Engineer: The target is YbeY from Pseudomonadota, an endoribonuclease involved in ribosomal RNA maturation.

Its sequence: MKRLRLSYQRACAAEELPPRAAVLRWTRAALLEGEAQVTVRFVDADEGRELNRRFRGKDYATNVLSFVYDLPEEAGLMGDLVLCAPVVAREATEQGKPLAAHYAHLIVHGMLHLQGYDHEDEAQAAEMEALERDVLGRLGFPDPYADEER

The starting minibinder, 63 residues long: REYTEEEIEEGFKYIKEMIKYLRERGMFVPEVESEDDLNYYVKSILERMYSKGLKFSDFHKAN

Here is the predicted structure of the unmutated complex.
């Protein structure tokens, strides 16, 4: 039985955020095995830029930051996802995606990072993308990588 | 590989400062009831990072 405890934090001005119940459903669907305790924090550009600059040395706000703690197994999976609401909204518009679908993809993406998946080479990227498609499909979302088939 | 005392001390400070910063914002939700709890988590994170050969800037993922 999968057990995931979610801390849901609204720290932004945006009103169009996925509701807690949806985020809980998405994070649970992305948890492949075991138990987890995860924070999902929605922030504005200033905080997103500050976090990215401070902890990744990049002076801009990015769409999602995953804080992968990699704690001992007895602690279970623990991590934090920080989503920059204005960046996500802009990307959804630019990509012609429903905002909820874009949030779902990024949250599933971040959950896979917390579980040790990455996309630094082609084999890793293919494996991670396949998992993303599978999870999002079970949640009823379209393939986020469908455009690559045309 | 074995890390020097200086590398361990620097990494410990970095991770500890990061956790404190995140906790001030309601993140890093593992229970921390004392300074000993905090030091335990910092040491655990640092040890696992070094076992994987990661650098401090590699600790966080974007997109």
């Amino acid at each position: 039985m999968k057990r995931l405890r979610l801390s849901y934090q609204r720290a932004c001005a945006a009103e169009e955020l996925p509701p807690r119940a949806a985020v809980l459903r998405w994070t649970r669907a992305a948890l492949l095995e075991g138990e987890a305790q995860v924070t999902v924090r929605f922030v504005d550009a200033d905080e997103g830029r500050e976090l990215n600059r401070r902890f990744r040395g990049k002076d801009y706000a990015t769409n999602v930051l995953s804080f992968v703690y990699d704690l001992p197994e007895e602690a279970g999976l623990m991590g934090d996802l920080v989503l920059c609401a204005p960046v996500v909204a802009r990307e959804a518009t630019e990509q012609g995606k429903p905002l909820a679908a874009h949030y779902a993809h990024l949250i599933v993406h971040g959950m896979l990072h917390l579980q040790g998946y990455d996309h630094e080479d082609e084999a890793q990227a293919a494996e991670m993308e396949a998992l993303e498609r599978d999870v999002l499909g079970r949640l009823g979302f379209p393939d986020p990588y469908a455009d690559e088939e045309r | 590989r074995e890390y020097t005392e200086e590398e361990i001390e620097e990494g410990f400070k970095y991770i500890k400062e990061m956790i404190k910063y995140l906790r001030e914002r309601g993140m890093f939700v593992p229970e921390v009831e004392s300074e000993d709890d905090l030091n335990y988590y910092v040491k655990s994170i640092l040890e696992r990072m070094y076992s994987k050969g990661l650098k401090f800037s590699d600790f966080h993922k974007a997109n």

What is the site like?

Analyst: It spans a sheet and neighboring helices and loops. The target's Phe55, Phe67 and Tyr69 offer aromatic surface, its Ser66 lies on an exposed strand edge, and charged residues flank them. All structures and binding changes here are computed predictions, not measurements.

Engineer: The first step is Val29Lys, in a binder loop where valine touches the target's Gln37. What happens?

Analyst: Predicted affinity increases, and Lys29 is carried forward. Lysine also touches Gln37, so the contacts don't explain the gain.

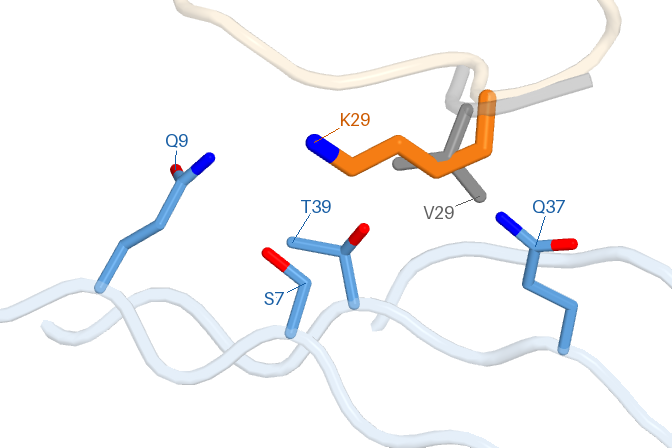
Val29Lys, with the old side chain gray, the new one orange, and target Ser7, Gln9, Gln37 and Thr39 blue. In every panel, a dashed line is a polar contact in that particular model; the text follows the consensus of the predictions, so the two can differ.

Engineer: In that loop, Met27 nestles against target Thr39, Arg41, Asp80 and Val82. What about Met27Leu?

Analyst: It is predicted to bind more weakly than the best design so far. Leucine misses Val82, and the binder's first helix loses some contact with target Phe55 and Phe67. Methionine's longer, unbranched chain probably fits better.

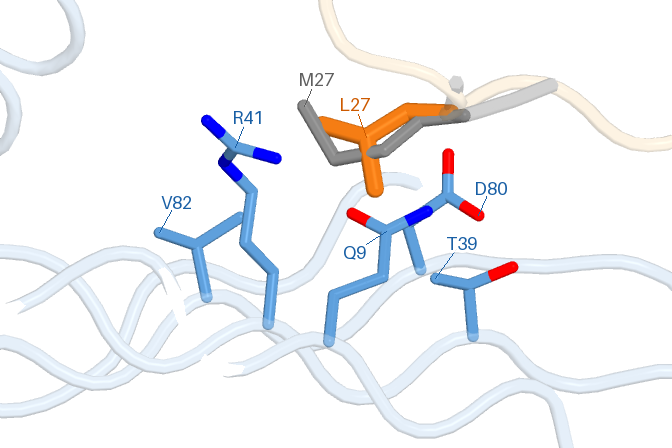
Met27Leu beside target Thr39, Arg41, Asp80 and Val82.

Engineer: Its neighbor Gly26 makes a backbone hydrogen bond to target Gln9. How does Gly26Leu fare?

Analyst: The predicted loss is large, and the binder cannot be placed reliably. The loop may need glycine's small size or its unusual backbone angles.

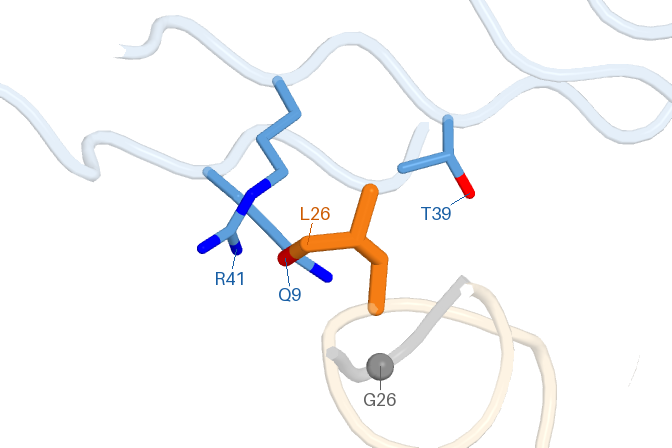
Gly26Leu near target Gln9, Thr39 and Arg41.

Engineer: And Phe28Ile? This loop phenylalanine rests on target Tyr69, while its backbone hydrogen-bonds to Asp80.

Analyst: The calculation strongly disfavors it and gives no dependable arrangement. A branched aliphatic side chain may be a poor substitute for a flat ring against Tyr69.

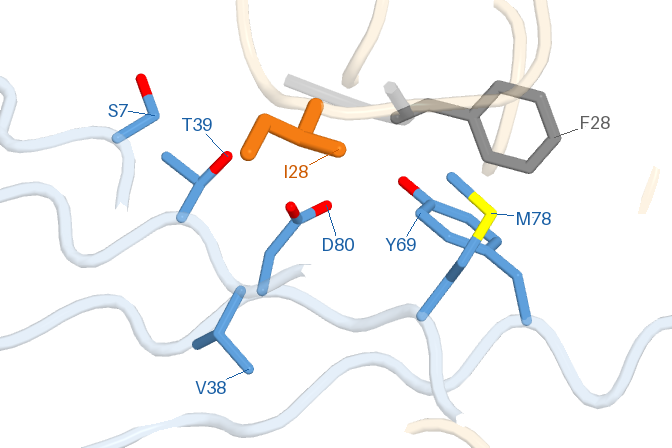
Phe28Ile with target Tyr69, Met78 and Asp80.

Engineer: In the binder's second helix, Ile45 touches target Tyr69 and Leu71. What does Ile45Leu do?

Analyst: Predicted affinity decreases. Leucine keeps both partners, but the binder shifts. Its Lys55 gains salt bridges to target Asp118 and Glu120, and its Phe56 meets target Phe55, while its His60 leaves target Phe55, Arg56 and Phe67. Different branching seems to reseat the binder less favorably.

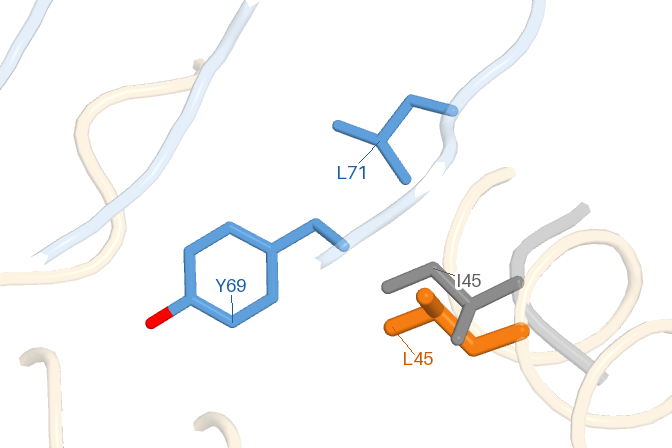
Ile45Leu beside target Tyr69 and Leu71.

Engineer: Next is Leu22Arg/Phe59Tyr. Leu22, in the first helix, lies against target Phe67 and Tyr69. Phe59, in a loop, touches target Val68 and pairs with its backbone.

Analyst: Together they are predicted to be harmful. Arg22 trades the aromatic contacts for a salt bridge to target Asp80, while Tyr59 still touches and hydrogen-bonds to Val68. Lost hydrophobic packing is a plausible cause, though neither change is isolated.

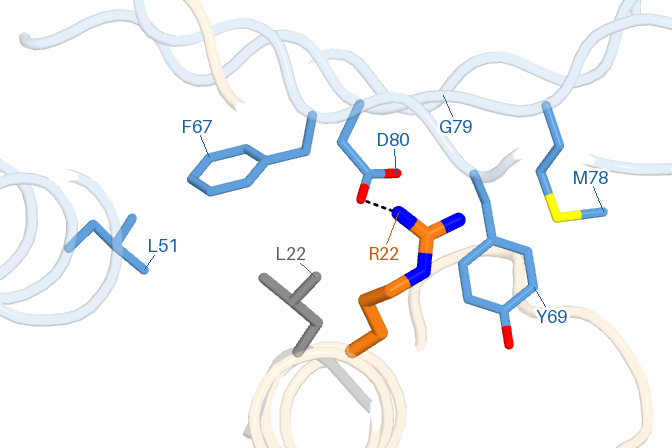
Leu22Arg among target Phe67, Tyr69 and Asp80.

Engineer: What about Met27His, replacing the loop methionine that reaches target Thr39, Arg41, Asp80 and Val82?

Analyst: Predicted affinity falls sharply, leaving no trustworthy bound structure. Histidine and leucine both lack methionine's slender flexibility, which may be what this spot requires.

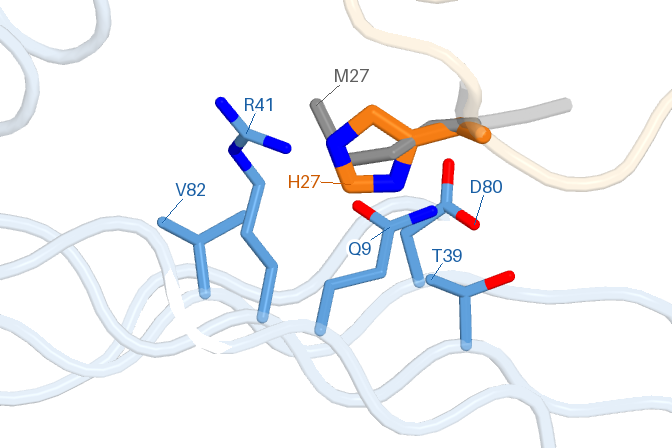
Met27His near target Thr39, Arg41, Asp80 and Val82.

Engineer: Consider Arg48Glu/Lys61Arg. Arg48, in the second helix, touches target Asp70 and hydrogen-bonds to its backbone. Lys61, in the binder's strand, pairs with the backbone of target Ser66, touches His113 and forms salt bridges with Asp118 and Glu120.

Analyst: Predicted affinity is about the same, and the pair is not kept. Glu48 puts a negative charge beside Asp70, and Arg61 retains the lysine's contacts except Glu120. Solvent may soften these charge effects, or the changes may offset each other.

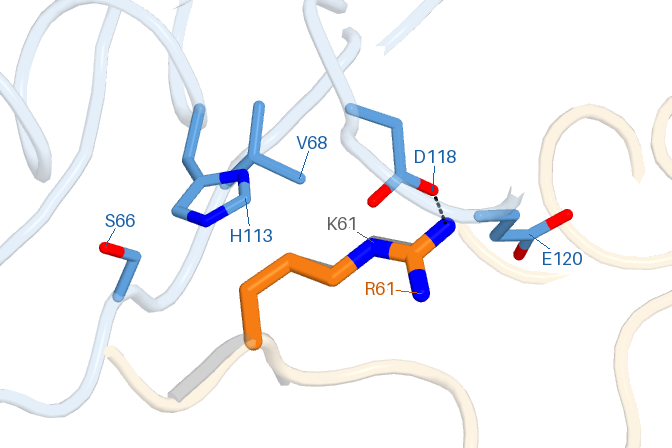
Lys61Arg with target Ser66, His113, Asp118 and Glu120.

Engineer: How about Ile45Glu/Phe59His? The helical isoleucine contacts target Tyr69 and Leu71, and the loop phenylalanine lies along target Val68.

Analyst: This variant is predicted to bind far more weakly, and its placement is uncertain. Both changes make hydrophobic contact residues more polar, so either could be responsible.

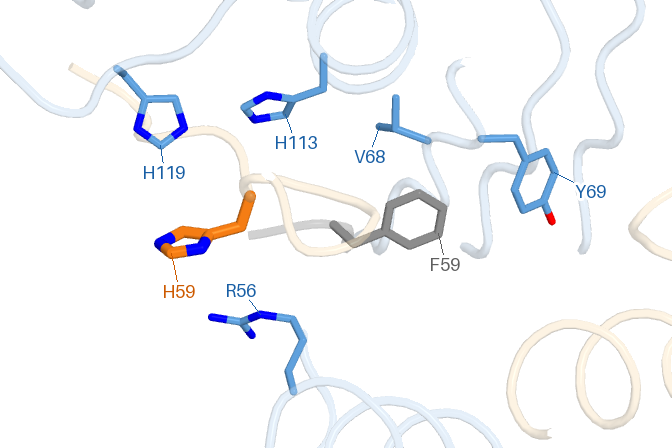
Phe59His, overlaid on the earlier design's pose, near target Arg56, Val68 and Tyr69.

Engineer: Tyr21, in the first helix, leans on target Glu50, Leu51, Arg54 and Phe55. What follows from Tyr21Val?

Analyst: It is predicted to be harmless, without an advantage, so tyrosine stays. Valine keeps only Arg54 and Phe55, but binder Arg25 gains a salt bridge to target Glu50, which may compensate.

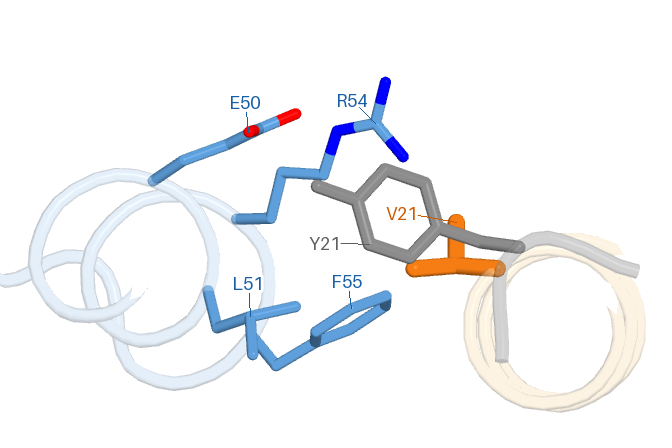
Tyr21Val beside target Glu50, Leu51, Arg54 and Phe55.

Engineer: And Phe28Met, at the loop position that meets target Tyr69 and Asp80?

Analyst: A large predicted loss results, with no credible binding geometry. Since methionine and isoleucine are both hydrophobic, the ring's shape probably matters beyond its oiliness.

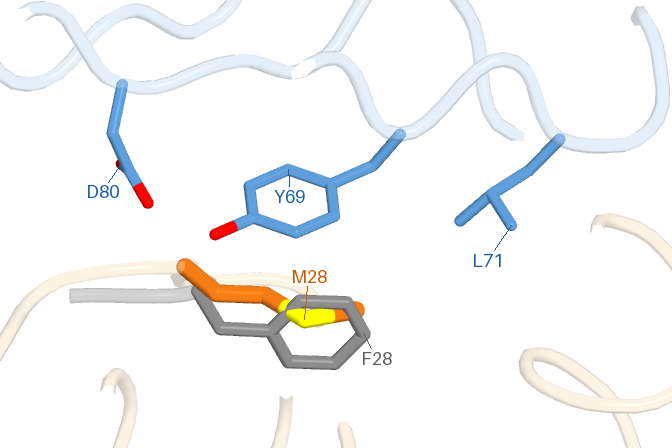
Phe28Met with target Tyr69, Leu71 and Asp80.

Engineer: The next step is Tyr14Phe/His60Val. Tyr14, in the first helix, touches target Phe55 and hydrogen-bonds to its backbone. His60, in the strand, contacts target Phe55, Arg56 and Phe67, with a backbone hydrogen bond to Arg56.

Analyst: The calculation favors the pair, and both join Lys29 in the best design so far. Phe14 still touches Phe55, and Val60 sits against Arg56 and Phe67, without those hydrogen bonds. Valine's preference for strands may help, but this step cannot separate the changes.

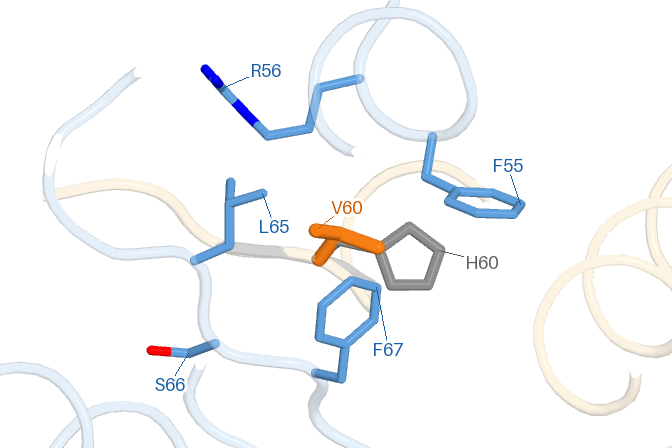
His60Val beside target Phe55, Arg56 and Phe67.

Engineer: With that valine against target Arg56 and Phe67, what does Val60Lys do?

Analyst: Predicted affinity decreases, so valine stays. Lysine keeps those partners, touches target Phe55 and hydrogen-bonds to its backbone. Placing a positive charge near Arg56 may cost more than the added contacts repay.

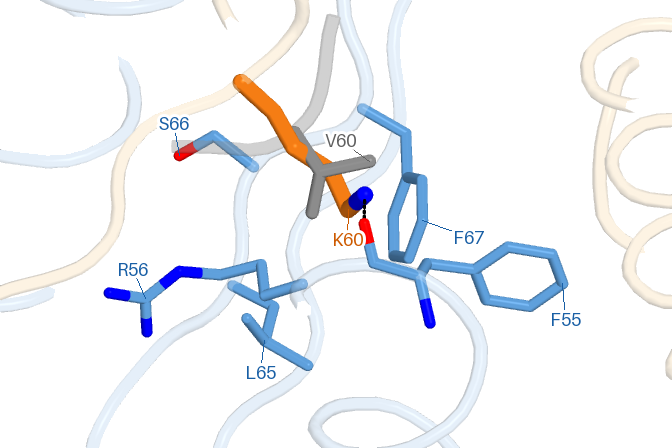
Val60Lys near target Phe55, Arg56 and Phe67.

Engineer: Met18, in the first helix, contacts target Phe55 and Phe67. How does Met18Val fare?

Analyst: It is predicted to bind more tightly and is carried forward. Valine touches the same rings. Elsewhere, binder Tyr21 and Phe28 gain hydrogen bonds to target Glu47 and Tyr69, respectively, while binder Arg25 and Gly26 lose theirs to target Arg41 and Gln9. The compact side chain may let the interface settle differently.

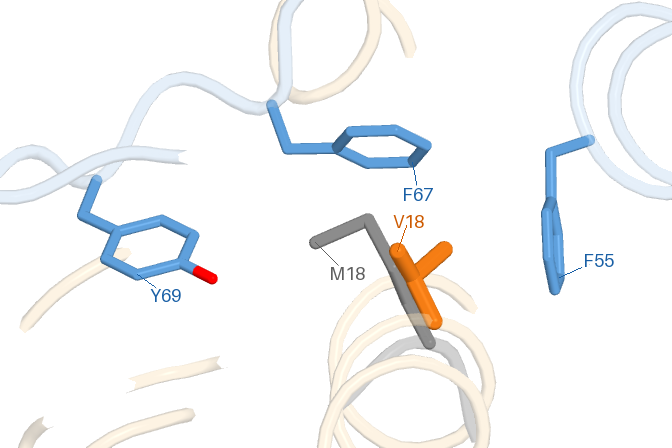
Met18Val with target Phe55, Phe67 and Tyr69.

Engineer: What about Val18Ile/Tyr41Phe? Val18 meets target Phe55 and Phe67, while Tyr41, in the second helix, only grazes target Leu71.

Analyst: Predicted binding hardly moves, and neither is kept. Ile18 meets the same rings, Phe41 remains peripheral, and binder Val60 picks up target Phe55. There appears to be room for isoleucine's extra carbon.

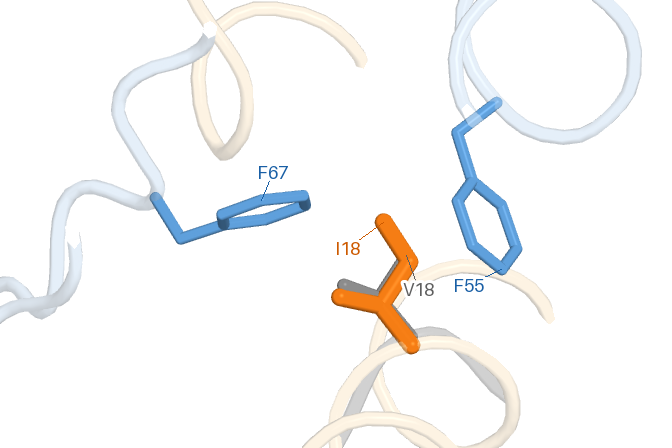
Val18Ile beside target Phe55 and Phe67.

Engineer: And Phe14Tyr, restoring the hydroxyl on the ring that touches target Phe55?

Analyst: Predicted affinity is essentially unchanged, so Phe14 stays. The hydrogen bond to Phe55's backbone returns, apparently adding little. This suggests that His60Val supplies the earlier pair's gain, although the binder now also has Val18.

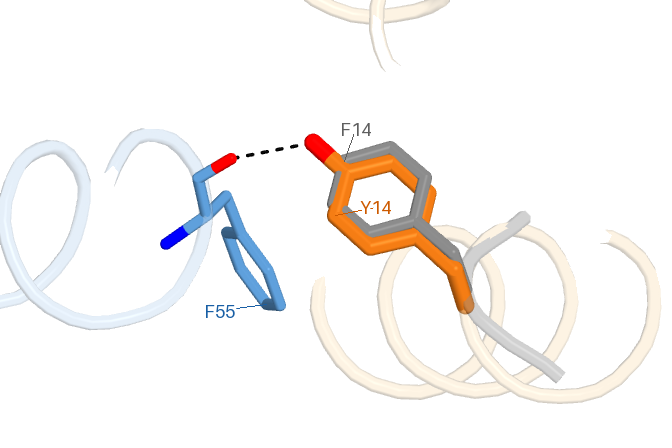
Phe14Tyr next to target Phe55.

Engineer: Which design is best overall?

Analyst: The one carrying Tyr14Phe/Met18Val/Val29Lys/His60Val. It is predicted to bind far more tightly than the start, and its interface is modelled with confidence.

Its sequence: REYTEEEIEEGFKFIKEVIKYLRERGMFKPEVESEDDLNYYVKSILERMYSKGLKFSDFVKAN

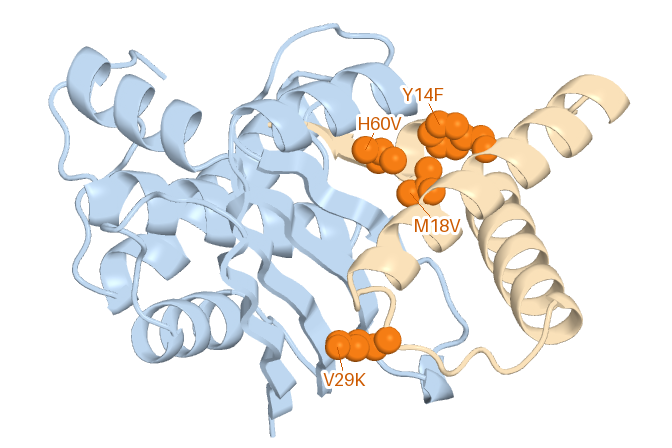
The final complex, with the target pale blue, the binder pale orange, and side chains that differ from the start as orange spheres.

Engineer: What does this target want from a binder?

Analyst: The predictions favor a hydrophobic face over the target's Phe55, Phe67, Tyr69 and Leu71. On the binder, that means phenylalanine or tyrosine at 14, valine or probably isoleucine at 18, isoleucine at 45, valine at 60 and, less certainly, leucine at 22. Position 21 accepts tyrosine or valine. The loop is demanding, with Gly26, Met27 and Phe28 preferred to every replacement tried. Lysine is favored at 29, though it makes no clear contact in the final complex.

Binder Phe59 and Lys61 pair with the backbone of target Val68 and Ser66. Positive side chains at binder positions 48, 52 and 61 meet target Asp70, Asp118 and Glu120, although not every salt bridge appears necessary.

The predictions argue against reshaping the loop at 26 to 28, against leucine at 45 and against lysine at 60. Paired changes also cast doubt on charges at 22 and 45. Close hydrophobic fit appears to count for more here than extra polar contacts.